The target is a DUF6318 domain-containing protein from Micrococcaceae, and the binder is a nanobody. All structures and outcomes here are a model's predictions, plausible but unverified by experiment.

Target: MADETPTATAAATPTSTPSAVYKPADASGPAQNVPVPVLPEVAKTETKEGAEAFTKYWFSVLSYAYETGDTDALSKLSKPGCAFCQGLVADIEAAWAEGKWVSGGQIEIPVATATPSTDGSTQVVLQVLQKELVIRNQDGSPYQEKTAATNSGSVAMLNFADSGWVVNDLGLIR

Starting design: QVQLVESGGGLVQAGGSLRLSCAASGSSIKYYTIGWYRQAPGKQRELVAAISSDGSTDYADSVKGRFTLSRDNAKNTVYLQMNSLKPEDTAVYYCNVERFLGYWGQGTQVTVSS

The two are predicted to dock like this:
Amino acid sequence: MADETPTATAAATPTSTPSAVYKPADASGPAQNVPVPVLPEVAKTETKEGAEAFTKYWFSVLSYAYETGDTDALSKLSKPGCAFCQGLVADIEAAWAEGKWVSGGQIEIPVATATPSTDGSTQVVLQVLQKELVIRNQDGSPYQEKTAATNSGSVAMLNFADSGWVVNDLGLIR
Amino acid sequence: QVQLVESGGGLVQAGGSLRLSCAASGSSIKYYTIGWYRQAPGKQRELVAAISSDGSTDYADSVKGRFTLSRDNAKNTVYLQMNSLKPEDTAVYYCNVERFLGYWGQGTQVTVSS
Repeated sequence: MADETPTATAAATPTSTPSAVYKPADASGPAQNVPVPVLPEVAKTETKEGAEAFTKYWFSVLSYAYETGDTDALSKLSKPGCAFCQGLVADIEAAWAEGKWVSGGQIEIPVATATPSTDGSTQVVLQVLQKELVIRNQDGSPYQEKTAATNSGSVAMLNFADSGWVVNDLGLIR
Repeated sequence: QVQLVESGGGLVQAGGSLRLSCAASGSSIKYYTIGWYRQAPGKQRELVAAISSDGSTDYADSVKGRFTLSRDNAKNTVYLQMNSLKPEDTAVYYCNVERFLGYWGQGTQVTVSS
């Protein structure tokens, strides 16, 4: 009768890997395992539909930046000369400084309408629905008065570059 | 990047005047709608005045005729001239570009004594 050899170490069969589970931000902490927005295939085309899809994608990247504090993609999809875009980046970076985070602020774009021109620029007029958000201190308390939910009009000015669509200007319709 | 800094607040007697400045650094402000907001203790923040990129202005009813908003693009600055001040104008005043996040700086205190 042979005794069982002690269990080998090192190359042991992996146990189940915990699934990364998305958890939205709340008063107890920032969001976890936030899905990275994916650029739709149509948004890669120099068309009206591509411009509209890209603009919706850009706002999903904005929402991702709220939720994670990661502004890299938002910055790369925006021209340095887009002062509105740069201001948003700076706002998000300030909101995430010193252990703060953003909760809420989910964005939906029910309507986006592109008007392309022959010079390569494209205007996109859109409706932006943003849910209420709270910037939270490290202890979870509100840093400032909540930002109320909004339903606003916006205009994005796009260019189609070698790297794809980019936002060169952005503003609110009043 | 655009960073806005408010200044010009202070203590003033009723009927007096103050001029608030909103100085921008980084990008030019000429393409933005810039708003002045105020928050009195225990109250919600309210829009006081806004100047859009084309120079048009809007004012809250409570300040019309007393407050004047102007933009100096060469100095990258927006000014709020506040005349005929009332104790009810006592608040922290903020300038901000209307943007989706709604992040607020520290503001500048205006105190109007009776």

Numbering runs sequentially along each chain, without an antibody scheme. The binder sits mainly on its CDR3 loop, which lies across the target's helices and strands, with CDR1 alongside touching target A83 and F84. Each step mutates the running best, initially this design.

Problem: Binder position 33 goes from T to K, 100 from F to R, and 103 from Y to F. T33 grazes target R174, F100 nestles among target F59, F84, L88, V128 and L172, and Y103 hydrogen-bonds to target Y143. Is predicted binding better, worse or the same?

Solution: Worse, with no reliable pose. Putting a charge in a hydrophobic pocket is a plausible cause, though the mutations are not separated.

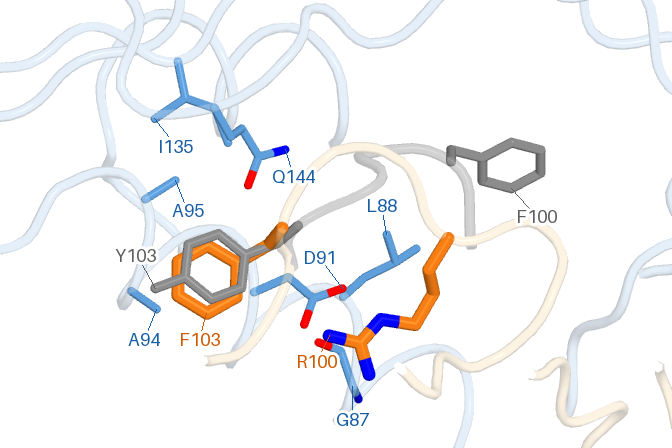
F to R at 100 and Y to F at 103, overlaid on the earlier pose near target L88, D91 and I135, with old side chains gray, new ones orange and target residues blue. Dashes in these pictures mark polar contacts in a single prediction; the description keeps to bonds found in a majority of the models.

Problem: Suppose the pocket residue F100 becomes N, and Y103, against target D91 and I135, becomes W. Would the model expect a poorer binder?

Solution: Yes, a far poorer one, which it cannot place confidently. Small, polar N probably leaves the pocket underfilled, and W may crowd its neighbors.

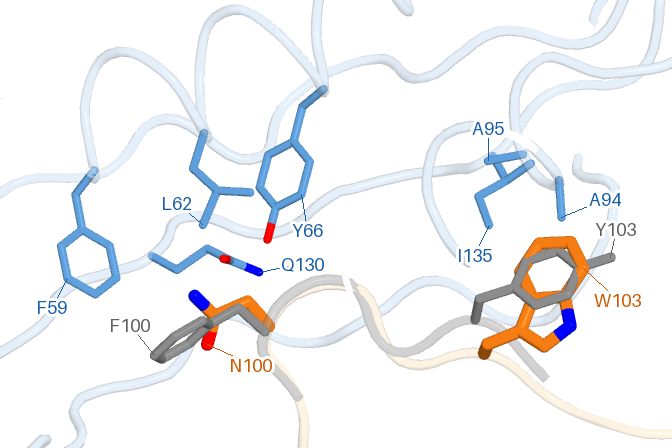
F to N at 100 and Y to W at 103, with target F59, Y66 and I135.

Problem: Take A to Y at position 50 in CDR2 and E to W at 98. A50 has no steady contact, while E98 forms a salt bridge with target R174. Does the pair improve predicted binding, or is it a liability?

Solution: It's a liability, and the pose becomes uncertain. Lost charge pairing or added bulk could be responsible.

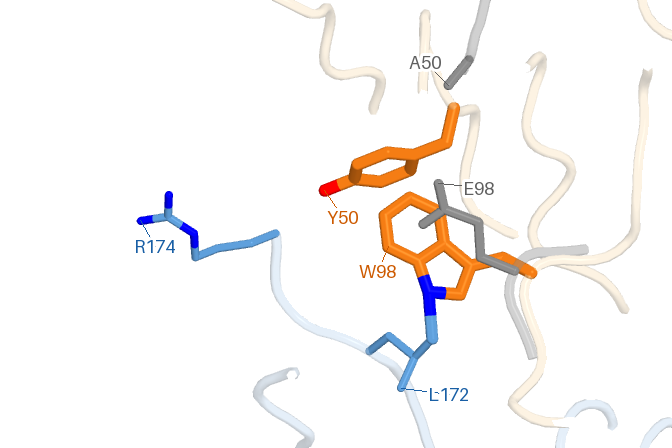
A to Y at 50 and E to W at 98, with target L172 and R174.

Problem: The mutations are S to N at 28, R to L at 99 and F to I at 100. S28 brushes target A83, R99 pairs with target D91, and F100 occupies the pocket. Is stronger binding predicted?

Solution: No, predicted binding weakens greatly, and no dependable pose emerges. I is hydrophobic but may fill the pocket less well than a ring.

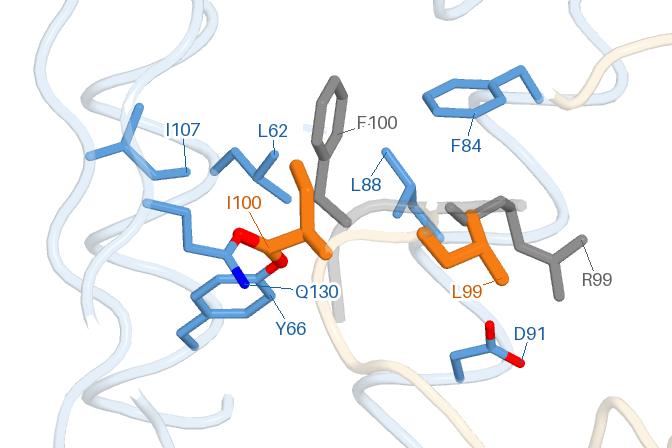
R to L at 99 and F to I at 100, with target F84, L88 and D91.

Problem: In CDR1, Y becomes M at 32 and T becomes D at 33. Y32 hydrogen-bonds to the backbone of target A83 and F84, and T33 grazes target R174. Is the forecast better, worse or the same?

Solution: Better, and both mutations carry forward. M32 only skims target A83, and D33 only skims R174, so the contacts don't explain the gain. Attraction between opposite charges may contribute.

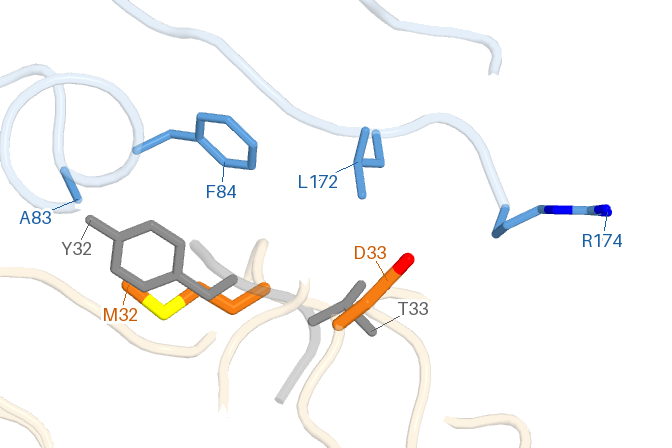
Y to M at 32 and T to D at 33, with target A83, F84 and R174.

Problem: Suppose M returns to Y at 32, R becomes T at 99, and L becomes F at 101. M32 skims target A83, R99 pairs with target D91, and L101 rests on target Y66, I92 and L133. Is a poorer binder expected?

Solution: No, a far better one, and all three carry forward. The pose shifts, and F101 adds packing with target L88 and I135. T99 makes little contact, while Y32 and binder S27 hydrogen-bond to target D91, and Y32 also to the backbone of target G87 and L88. Binder D33 now forms a salt bridge with target R174. Shrinking position 99 may admit Y32 while F fills more hydrophobic surface, but neither change is isolated.

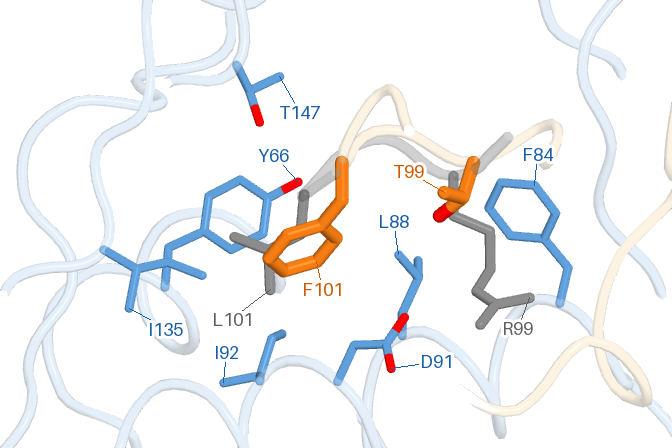
R to T at 99 and L to F at 101, with target Y66, L88, D91 and I92.

Problem: Consider Y to R at 31, D to Q at 33 and F to V at 101. Y31 lies along the target helix from A83 to A90, D33 pairs with target R174, and F101 covers the patch around target I92. Are they a predicted improvement or a liability?

Solution: A large liability. In a shifted pose, R31 pairs with target D169 instead, Q33 hydrogen-bonds to R174 without charge pairing, and V101 loses target L88, I92, L133 and I135. The new salt bridge apparently cannot offset these losses.

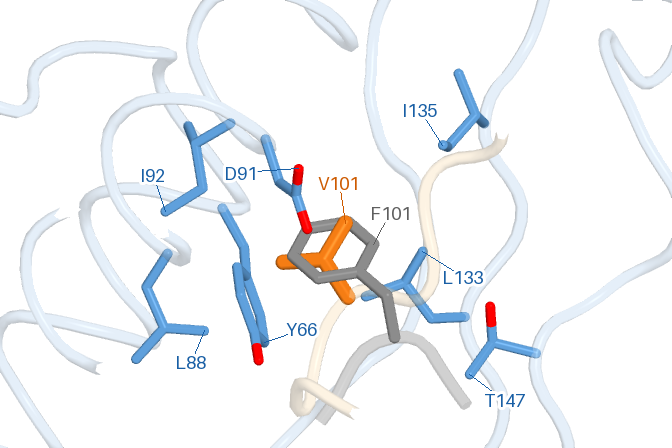
F to V at 101, with target Y66, L88, I92 and L133.

Problem: T becomes F at 99, where it lightly contacts target F84, L88 and L172, and F becomes I at 101, on the I92 patch. Does the model predict stronger binding?

Solution: No, much weaker binding. F99 packs into the hydrophobic pocket, but the pose moves, I101 loses target L88 and I92, and binder S27 releases target D91. A ring at 99 may compete with F100 for space.

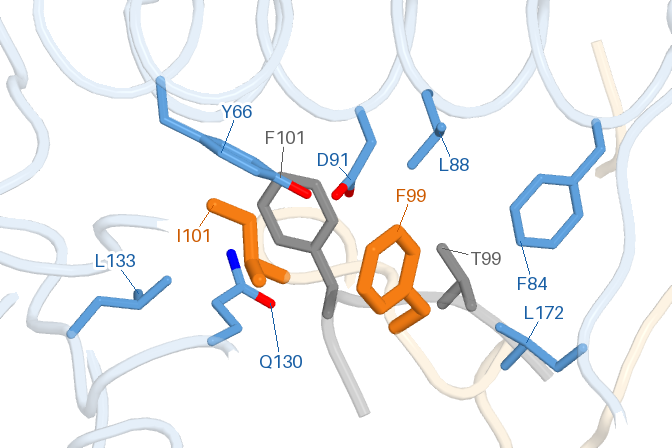
T to F at 99 and F to I at 101, with target F84, L88 and L133.

Problem: Take S to N at 27, Y to R at 31 and D to E at 33. The old residues touch target D91, the A83 helix and R174, respectively. Is predicted binding better, worse or the same?

Solution: Far worse. E33 keeps the salt bridge, but the pose shifts, leaving N27 and R31 just grazing target P80 and D169. Loosening CDR1's hold on the helix is the likely cost.

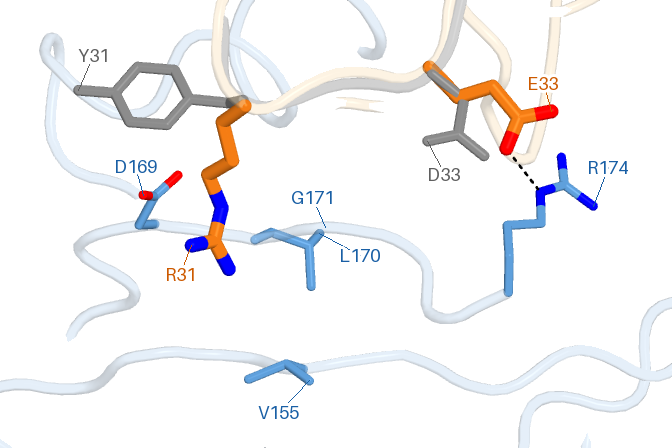
Y to R at 31 and D to E at 33, with target D169 and R174 and the old binder overlaid on the new pose.

Problem: Suppose Y32, hydrogen-bonded to target G87, L88 and D91, becomes E, and the pocket's F100 becomes L. Would predicted binding be poorer?

Solution: Yes, far poorer, with no trustworthy pose. E may be repelled by D91, and L may underfill the pocket.

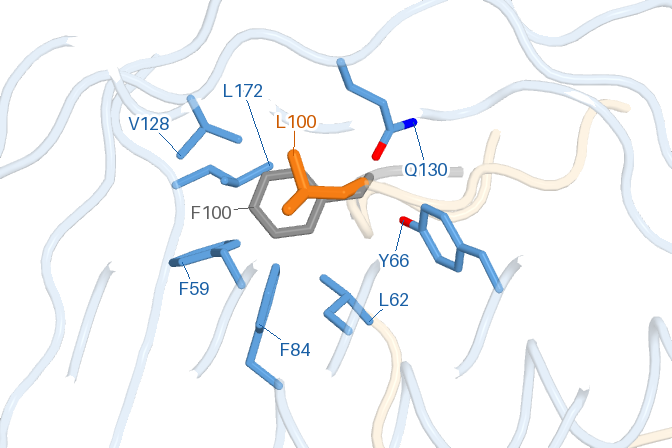
F to L at 100, with target F59, L62, F84 and V128.

Problem: S becomes T at 28, which has no steady contact, and F becomes Y at 100, in the pocket. Is this a predicted improvement or a liability?

Solution: An improvement, and both carry forward. Y100 keeps the ring's packing and adds a hydrogen bond to target S154, while binder Y103 gains one to target D91. T28 makes no steady contact, so the new hydroxyl is the likelier, though unproven, cause.

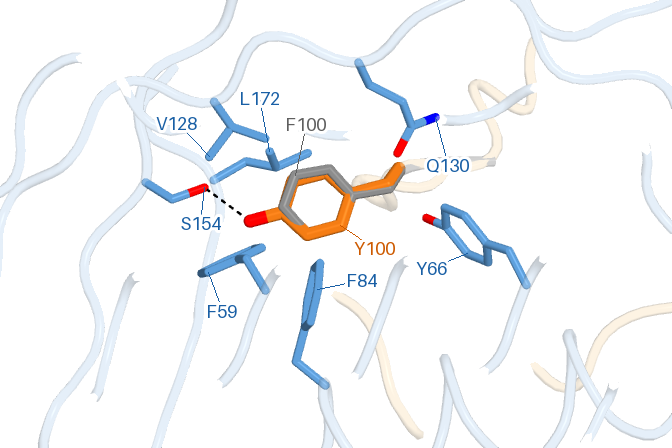
F to Y at 100, with target F59, F84, Q130 and S154.

Problem: Y100, bonded to target S154, reverts to F, and F101, on target Y66, L88, I92 and L133, becomes I. Is stronger binding expected?

Solution: No, expected binding weakens sharply. The S154 bond disappears, I101 loses L88 and L133, and the pose shifts. Since F100 served well earlier, the loss of the ring at 101 probably matters too.

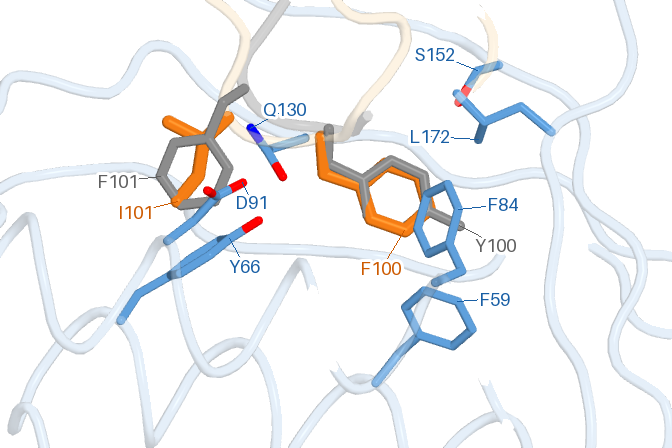
Y to F at 100 and F to I at 101, with target F59, Y66, F84 and D91.

Problem: Y becomes K at 100, in the pocket, and Y becomes F at 103, where it hydrogen-bonds to target D91. Is the prediction better, worse or the same?

Solution: Far worse, and the binder has no settled pose. Burying a charge is probably costly, and F lacks a hydroxyl to offer D91.

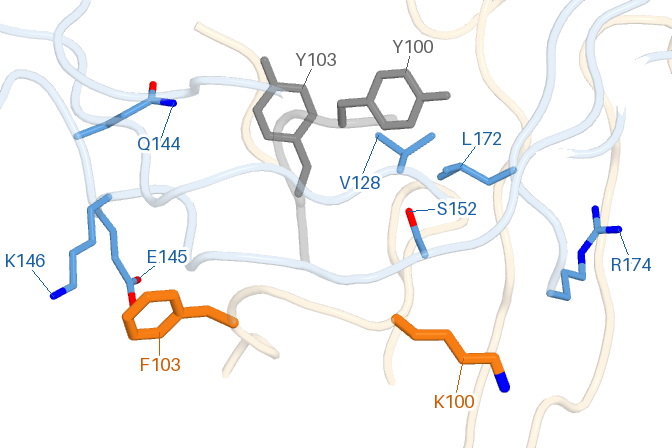
Y to K at 100 and Y to F at 103, overlaid on the earlier pose with target V128, Q144 and L172.

Problem: Suppose F101, on the I92 patch, becomes Y, and Y103, against target D91, becomes P. Does the model expect a poorer binder?

Solution: Yes, a much poorer one, of uncertain placement. A hydroxyl may not suit this patch, or proline may distort the loop.

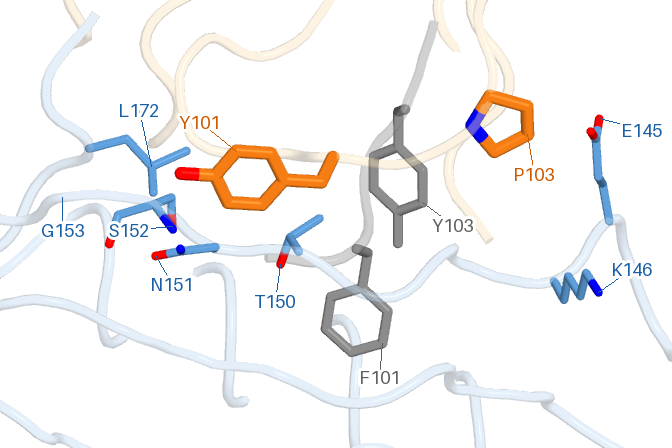
F to Y at 101 and Y to P at 103, overlaid on the earlier pose with target E145, K146 and S152.

Problem: Y becomes S at 31, where it lies on target A83, Q86 and G87, and T becomes M at 99, where it grazes target F84 and L88. Do they improve predicted binding, or are they a liability?

Solution: They are a large liability. M99 packs against target F84, G87 and L88, but S31 only brushes A83. The pose shifts, and binder Q1 and V2 lose backbone bonds to target Y143 and Q144. Lost ring packing and crowding at 99 may both contribute.

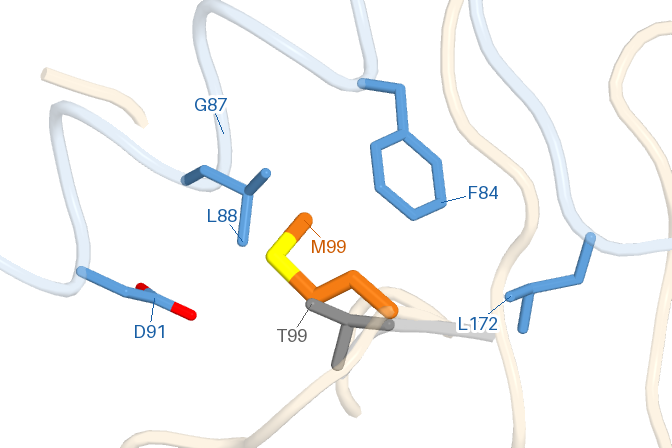
T to M at 99, with target F84, G87, L88 and D91.

The best design comes from the step that introduces T28 and Y100, and it retains D33, T99 and F101. It has a confidently modelled interface and is predicted to bind far better than the start.

Final design: QVQLVESGGGLVQAGGSLRLSCAASGSTIKYYDIGWYRQAPGKQRELVAAISSDGSTDYADSVKGRFTLSRDNAKNTVYLQMNSLKPEDTAVYYCNVETYFGYWGQGTQVTVSS

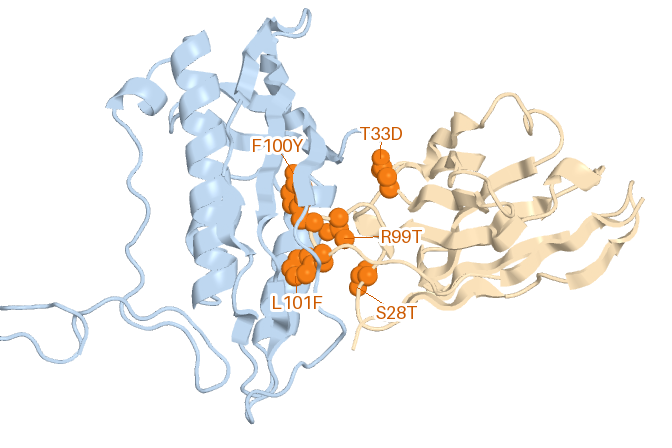
The final complex, with the target pale blue, the binder pale orange, and side chains that differ from the start as orange spheres.

The predictions favor adjacent aromatic rings in CDR3. Binder Y100 fills the pocket of target F59, L62, F84, L88, V128 and L172 and hydrogen-bonds to S154, while binder F101 covers target Y66, L88, I92 and L133. Around them, the model prefers a small residue at 99, tyrosines at 31 and 32 along the target helix, hydroxyls at 27, 32 and 103 for target D91, and acids at 33 and 98 for target R174.

Though they come from combined mutations, the results argue against non-aromatic residues at 100, especially charged ones, smaller side chains at 101, bulk at 99, and removing the ring at 31.